The target was an endonuclease III domain-containing protein from bacteria.

Target sequence: MKTSRRELMQLYRRLYRYYGELHWWPGESPLEISVGAILTQNTAWTNVEKAITRLKEARSLSVASLGRMSHGRLARLIKAAGYFNVKARRLKNFISFLQERYDGSLRKMFHRETGHLREELLSVNGVGPETADSILLYAGGKPSFVIDAYTKRILSRHGVMPYEKSYDEFQKLFVKRLPRNGTLYNQYHAMFVNVGKDFCRKQPLCTSCPLNGWRGVPPVRDG

Starting minibinder sequence: MKKLKLLKKLAKNPKKARKYLEREAKKHGGRYPLPPGQAPKMTEEEIIKHIKNQLQHAEILLA

Predicted complex (target, then binder):
């Protein structure tokens, strides 16, 4: 149950041929992208969009505003994202970290070396590996490969690695075999999300999937 | 091929690269590679690094 650089690049090129260049992650600023990464925890992106819209309508999507805002008001503005009391605290934790360590400046934060910054982000209560890597990659443009449930589902169905393996074990598959390139990592993760939504669903559509026949393994069928 | 040739030229010209990155950001509505307004705030070194990442990616696709 292992793969090679050649197989991972073949998979990448199959998806790239099908989807073309994807312009993911949606967000008008590194702050918005970072907030979105926290809000998307255990919820659909459409709910995150609603919460972001409310923050923008309230003119509150800034480090200063989020830092000054009461927990209760923040929780109400992000209600659409679900788990809004927990997420409000997680957002405040991230904003406090940014204010205390980097004077509220995302630019200063992203100037930090990727590995050290990742360790700092992981120390923020409410920021796990997926959220940290999403902030690094999508907001900071740093080469951190993001693993999510779609990635784990696709790879496990094709016999690469059991679904139950750790985030780190799935991430190592990519970072040890692929060139260290943030554009590649961004596009790869975006394509995994899209193929997971469009084809590799709970009831998968394997016959029409661009990954049909990758590695010659037919792990599941339509239906 | 045309994009690869363009990226090679931009890697040598930070001022044109900055304009290119901001134009692409506006065209794609704040999506990767950069949100609108970020390229004007970046150093020339950061701009060139971003272009070189895109160039490397384009070369990987051709390999």
């Amino acid at each position: 149950m292992k793969t090679s650089r050649r197989e991972l690049m073949q998979l990448y090129r199959r998806l790239y041929r099908y989807y073309g260049e994807l312009h993911w992650w949606p967000g008008e600023s590194p702050l918005e992208i970072s907030v979105g990464a926290i809000l998307t925890q255990n919820t659909a992106w459409t709910n995150v969009e609603k919460a972001i819209t409310r923050l923008k309508e309230a003119r509150s999507l800034s480090v200063a505003s989020l830092g000054r805002m009461s927990h209760g008001r923040l929780a109400r503005l992000i209600k659409a994202a679900g788990y809004f009391n927990v997420k409000a605290r997680r957002l405040k934790n991230f904003i406090s970290f940014l204010q205390e360590r980097y004077d509220g400046s995302l630019r200063k934060m992203f100037h930090r070396e990727t590995g050290h910054l990742r360790e700092e982000l992981l120390s923020v209560n409410g920021v796990g590996p997926e959220t940290a890597d999403s902030i690094l990659l999508y907001a900071g443009g740093k080469p951190s490969f993001v693993i999510d449930a779609y990635t784990k589902r696709i790879l496990s169905r094709h016999g690469v690695m059991p679904y139950e393996k750790s985030y780190d074990e799935f991430q190592k598959l990519f970072v040890k075999r692929l060139p260290r390139n943030g554009t590649l990592y961004n596009q790869y993760h975006a394509m995994f999300v899209n193929v997971g939504k469009d084809f590799c669903r709970k009831q998968p559509l394997c016959t029409s999937c661009p990954l049909n026949g990758w590695r010659g393994v037919p792990p599941v069928r339509d239906g | 091929m045309k994009k690869l040739k363009l990226l090679k030229k931009l890697a040598k010209n930070p001022k044109k690269a900055r304009k290119y990155l901001e134009r692409e950001a506006k065209k794609h509505g704040g999506r990767y590679p950069l949100p609108p307004g970020q390229a004007p705030k970046m150093t020339e070194e950061e701009i060139i690094k971003h272009i070189k990442n895109q160039l490397q990616h384009a070369e990987i696709l051709l390999a």

Every structure and binding outcome here came from prediction, and none from measurement.

For glutamine 54 to arginine with leucine 61 to glutamine, the model expected binding to fall sharply. The binder's Gln54 had only grazed target Thr183, whereas Leu61 had rested against target Tyr12 and Tyr16. No reliable complex emerged. A polar amide may have suited that aromatic patch poorly, but neither mutation was tested alone.

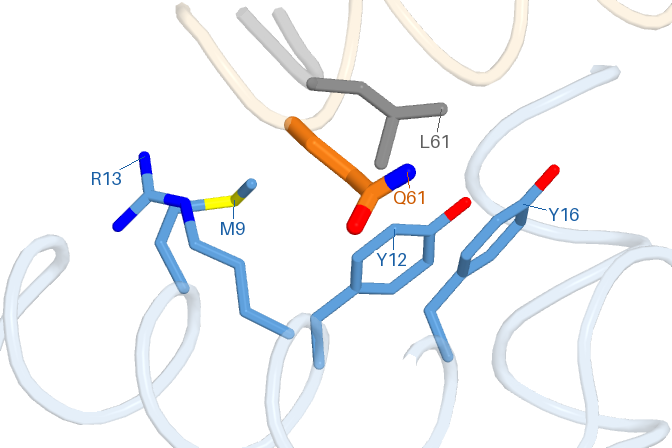
Leucine 61 to glutamine near target Tyr12 and Tyr16, with the old side chain gray, the new one orange and target residues blue. Dashes in these pictures mark polar contacts in a single prediction; the text goes by what most predictions agree on, which may be fewer bonds.

Together, tyrosine 32 to histidine and leucine 61 to tyrosine had essentially no predicted effect, and the parent sequence was retained. In a binder loop, His32 gave up tyrosine's hydrogen bonds to target Thr183 but formed one to target Asn186. Tyr61 covered the same two tyrosines as leucine, suggesting room for an aromatic ring, although binder Ala63 lost its backbone hydrogen bond to target Arg13.

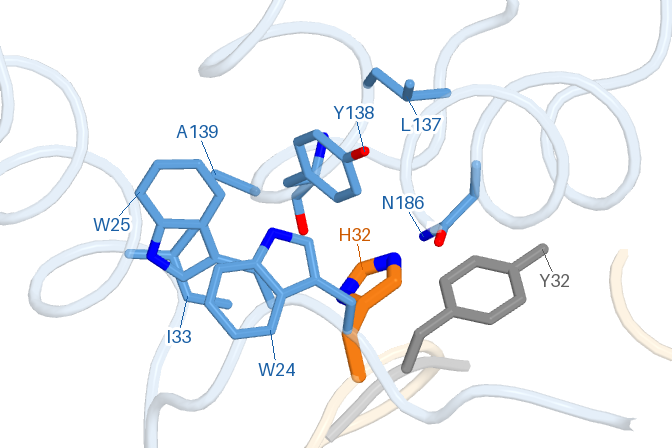
Tyrosine 32 to histidine, with target Trp24, Trp25, Tyr138 and Asn186.

Carrying asparagine 53 to leucine, the binder was predicted to attach far less firmly. Asn53, in the binder's fourth helix, had hydrogen-bonded through its backbone to target Asn181. Leucine could in principle have kept that bond, so the lack of a credible pose hinted that a hydrophobic side chain fitted badly here.

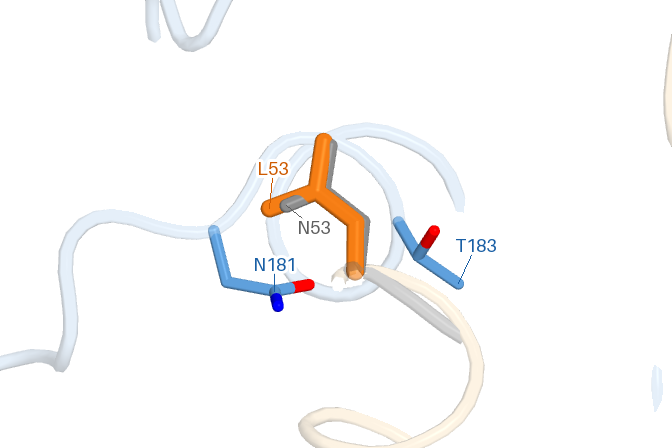
Asparagine 53 to leucine, overlaid on the parent's pose near target Asn181 and Thr183.

The variant combining asparagine 53 to glycine and glutamine 56 to phenylalanine lost much of its predicted affinity. Both original residues had hydrogen-bonded to target Asn181, and the variant could not be placed with confidence. Glycine may have loosened the helix, and phenylalanine lacks glutamine's polar group, but their effects could not be separated.

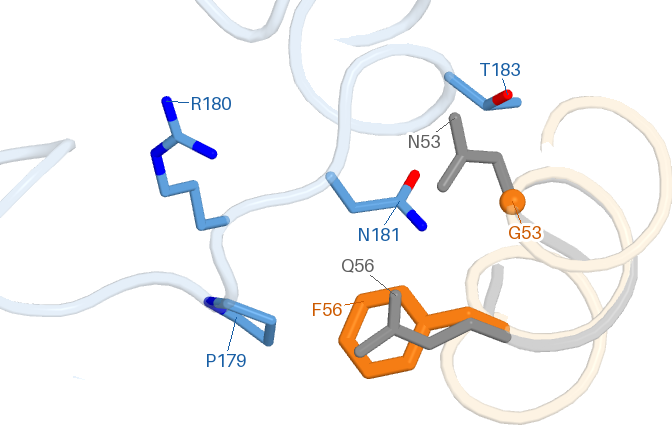
Asparagine 53 to glycine and glutamine 56 to phenylalanine, overlaid on the parent's pose near target Pro179, Asn181 and Thr183.

With asparagine 53 to histidine, the modelled interaction suffered badly, again leaving no dependable pose. Histidine can form hydrogen bonds, so polarity alone was evidently not enough. Its ring was perhaps too bulky beside target Asn181.

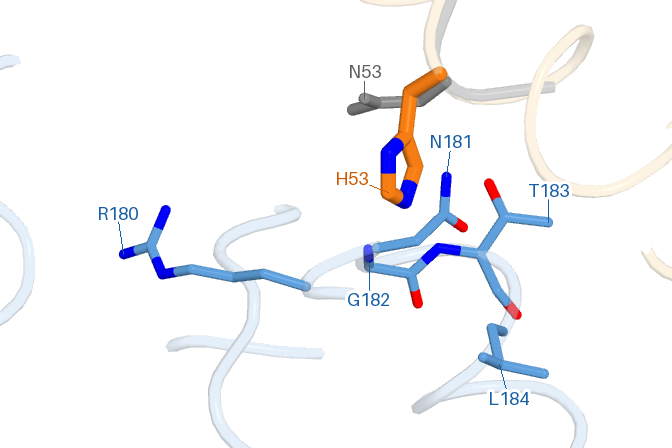
Asparagine 53 to histidine, overlaid on the parent's pose near target Asn181, Gly182 and Thr183.

For glutamate 46 to alanine, the model expected binding to drop steeply. Glu46, also in the binder's fourth helix, had formed a salt bridge with target Arg107. Alanine has no charge to offer, and the absence of a convincing complex suggested that this pairing helped anchor the binder.

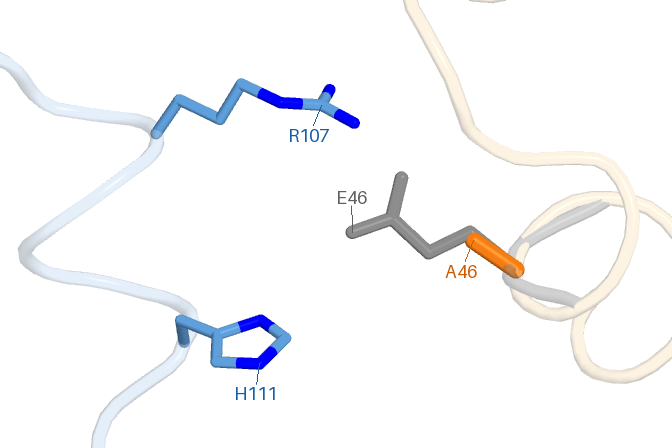
Glutamate 46 to alanine, overlaid on the parent's pose near target Arg107 and His111.

The predicted effect of asparagine 53 to serine was favorable. Ser53 kept the backbone hydrogen bond to target Asn181 and added bonds to both the side chain and backbone of target Thr183, while binder Tyr32 stopped packing against that threonine. A small hydroxyl-bearing side chain apparently fitted where leucine and histidine had not. This variant became the parent sequence.

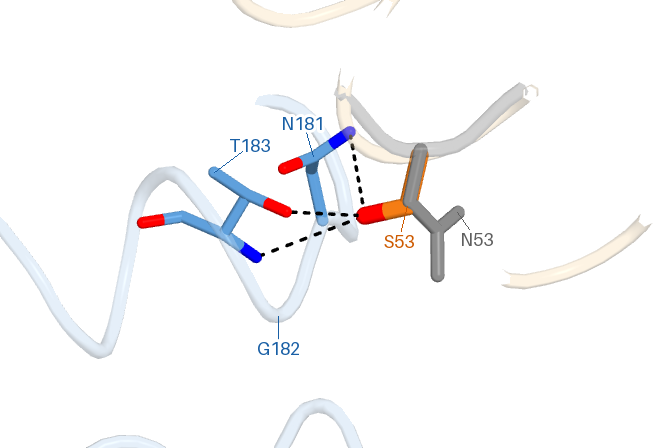
Asparagine 53 to serine, with target Asn181, Gly182 and Thr183.

Carrying histidine 28 to lysine and proline 36 to tyrosine, the binder was expected to attach less firmly. His28, in its second helix, had lain against target His23, whereas Lys28 merely brushed target Glu21. Position 36 skimmed target Glu28 with either side chain, making the lost ring contact the likelier cause.

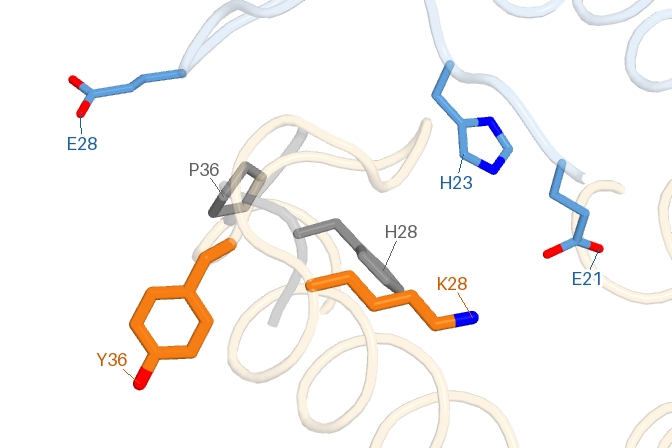
Histidine 28 to lysine and proline 36 to tyrosine, with target Glu21, His23 and Glu28.

The alanine 63 to isoleucine variant lost predicted affinity. The binder's terminal residue traded its backbone hydrogen bond to target Arg13 for packing against target Met9 and Pro179, and the binder adopted a different pose. The added hydrophobic contact apparently did not compensate for that rearrangement.

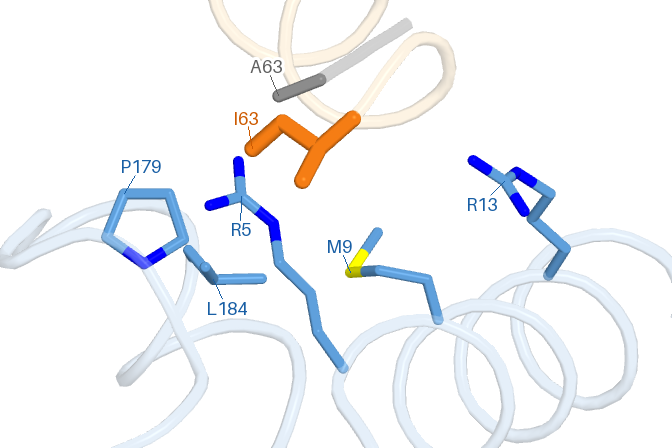
Alanine 63 to isoleucine near target Met9, Arg13 and Pro179, with the old binder overlaid on the new pose.

With histidine 28 to lysine alone, the computed interaction suffered severely, and no trustworthy pose was found. This isolated the mutation as harmful, probably because a flexible, charged chain could not replace a flat ring against target His23.

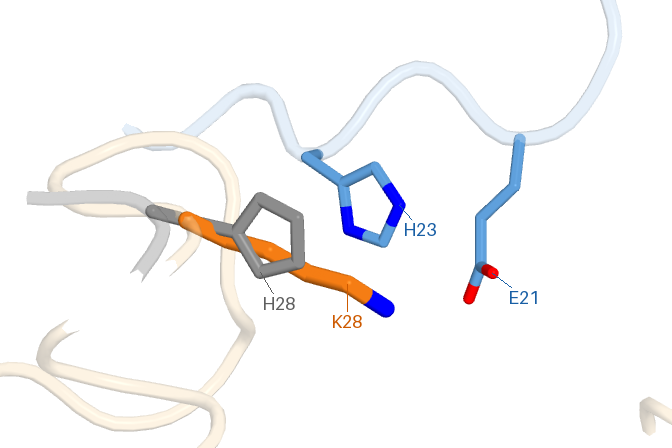
Histidine 28 to lysine, overlaid on the parent's pose near target Glu21 and His23.

For histidine 28 to lysine with proline 33 to threonine, the model expected binding to fall. Lys28 made no lasting contact with the target. In the binder's loop, Thr33 grazed target Asn186, where proline had touched nothing consistently. The decline was milder than with lysine alone, though so faint a contact hardly explained why.

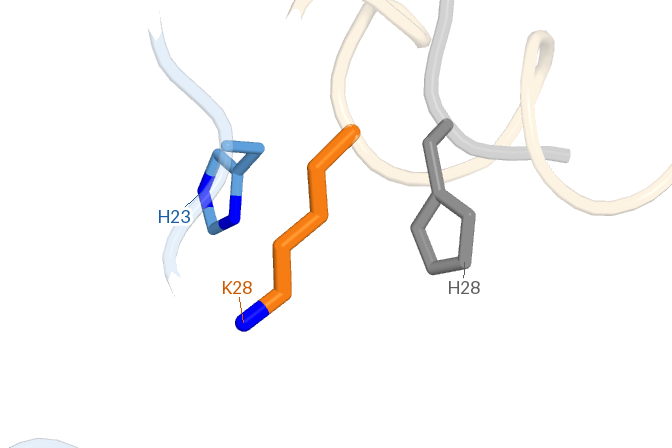
Histidine 28 to lysine, with target His23.

Pairing proline 33 to threonine with glutamine 56 to arginine had a favorable predicted effect, and both were carried into the parent sequence. Thr33 lightly touched target Trp24, Tyr138 and Asn186, while Arg56 lost glutamine's hydrogen bond to target Asn181 and only skimmed it and Pro179. Binder Arg31 and His57 gained packing against target Pro26 and Tyr16, respectively, and binder Pro35 left target Pro30. The benefit may have been indirect and could not be assigned to either mutation.

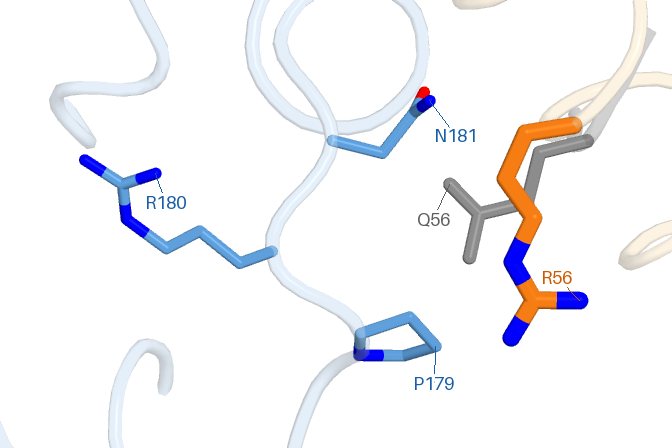
Glutamine 56 to arginine, with target Pro179, Arg180 and Asn181.

Carrying proline 36 to tyrosine, the binder was predicted to attach more firmly. In its third helix, proline had scarcely reached target Glu28, but Tyr36 lay against target His23. Binder Tyr32 now met target Glu28, and binder Leu34 met target Ala139 and Gly140, while binder Arg31 and Pro35 lost contacts. The ring seemed to reseat this whole segment. The mutation, previously tested only alongside the harmful Lys28, joined the parent sequence.

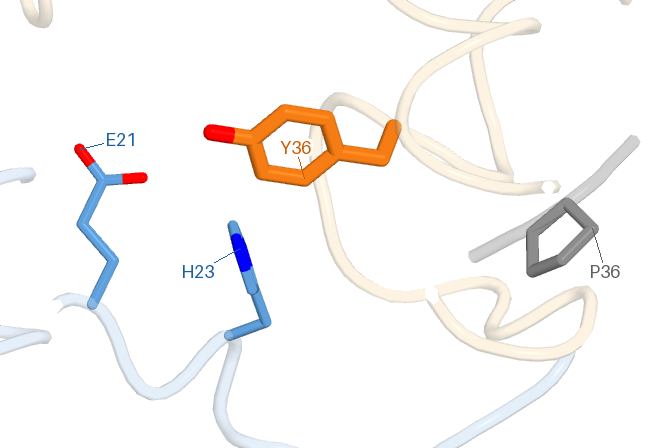
Proline 36 to tyrosine near target Glu21 and His23, with the old binder overlaid on the new pose.

The histidine 57 to glutamate variant lost predicted affinity. In the binder's fourth helix, Glu57 preserved the hydrogen bond to target Tyr12 and the packing against target Thr183 and Leu184, but no longer reached target Tyr16. Binder Tyr32 switched partners, and Gln38 and Ile60 each lost a contact. A carboxylate probably suited this largely nonpolar patch less well than a ring.

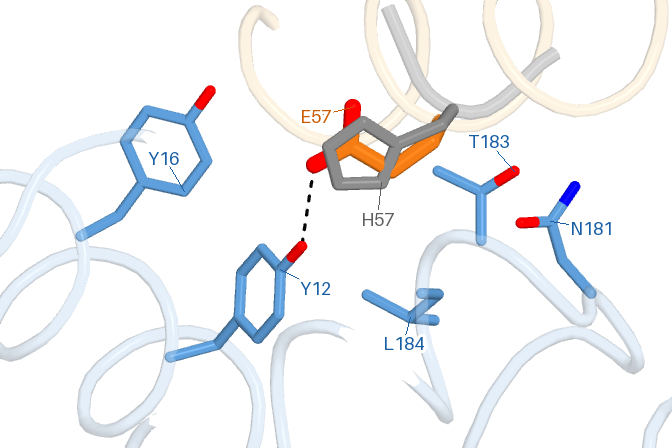
Histidine 57 to glutamate, with target Tyr12, Tyr16, Thr183 and Leu184.

With tyrosine 36 to lysine, the modelled interaction suffered greatly. Lys36 left target His23 and only grazed target Glu28. The pose shifted, and although binder Pro35 picked up target Glu28 and Ser29, the contacts that Tyr32 and Leu34 had gained vanished. This supported the idea that the ring held the segment in place.

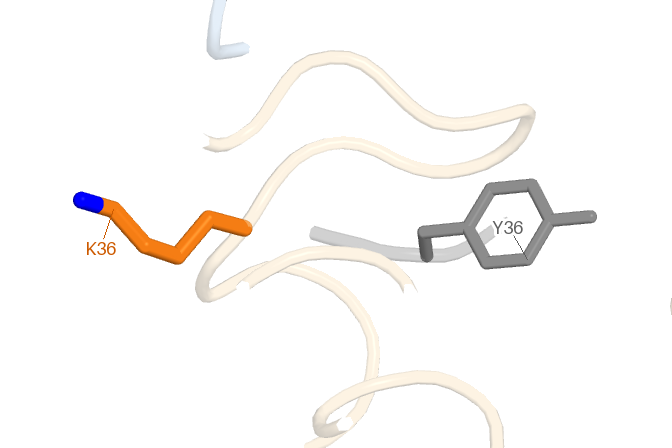
Tyrosine 36 to lysine, with the old binder overlaid on the new pose and no target residue close enough to draw.

For isoleucine 60 to tyrosine, the model expected binding to weaken. Near the end of the binder's fourth helix, Tyr60 still touched target Met9 and Pro179 and added Leu184, but lost both the packing against target Asn181 and the backbone hydrogen bond to target Arg13. The larger ring may have pushed the helix end out of position.

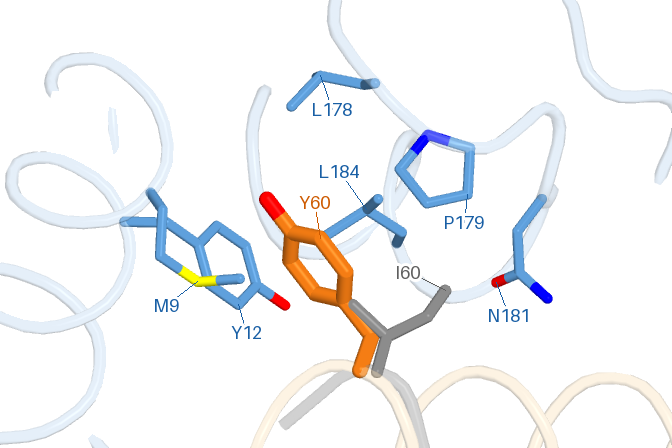
Isoleucine 60 to tyrosine, with target Met9, Pro179, Asn181 and Leu184.

The best design combined asparagine 53 to serine, proline 33 to threonine, glutamine 56 to arginine and proline 36 to tyrosine. It had a confidently modelled interface and far better predicted binding than the starting design.

Final sequence: MKKLKLLKKLAKNPKKARKYLEREAKKHGGRYTLPYGQAPKMTEEEIIKHIKSQLRHAEILLA

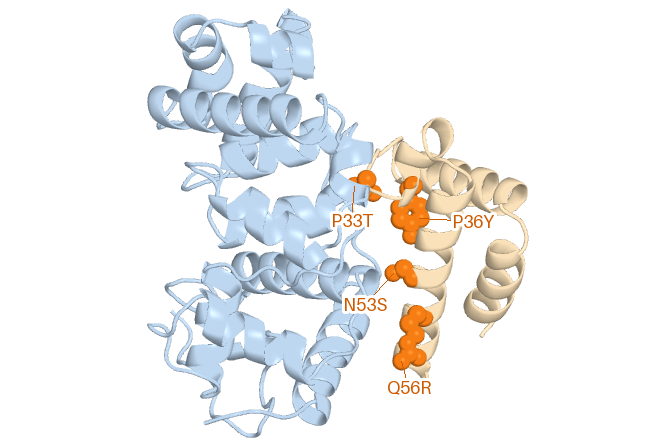
The whole final complex, with the target pale blue, the binder pale orange and the side chains that differ from the start as orange spheres.

Along the binder's fourth helix, the predictions favored an acid at 46 facing target Arg107 and a small hydroxyl-bearing residue at 53 beside target Asn181 and Thr183. They also favored histidine at 57 and leucine, or possibly tyrosine, at 61 against target Tyr12 and Tyr16, with isoleucine at 60 against target Met9 and Pro179. On the binder's other side, they favored rings at 28 and 36 against target His23, with binder Thr33 settling against target His23, Trp24 and Trp25, and binder Leu34 against target Ala139 and Gly140.

The predictions argued against lysine in place of either ring, removing the charge at 46, leucine or histidine at 53, and glutamate at 57. They also disfavored the bulkier residues tried at 60 and 63, each of which cost a backbone hydrogen bond to target Arg13.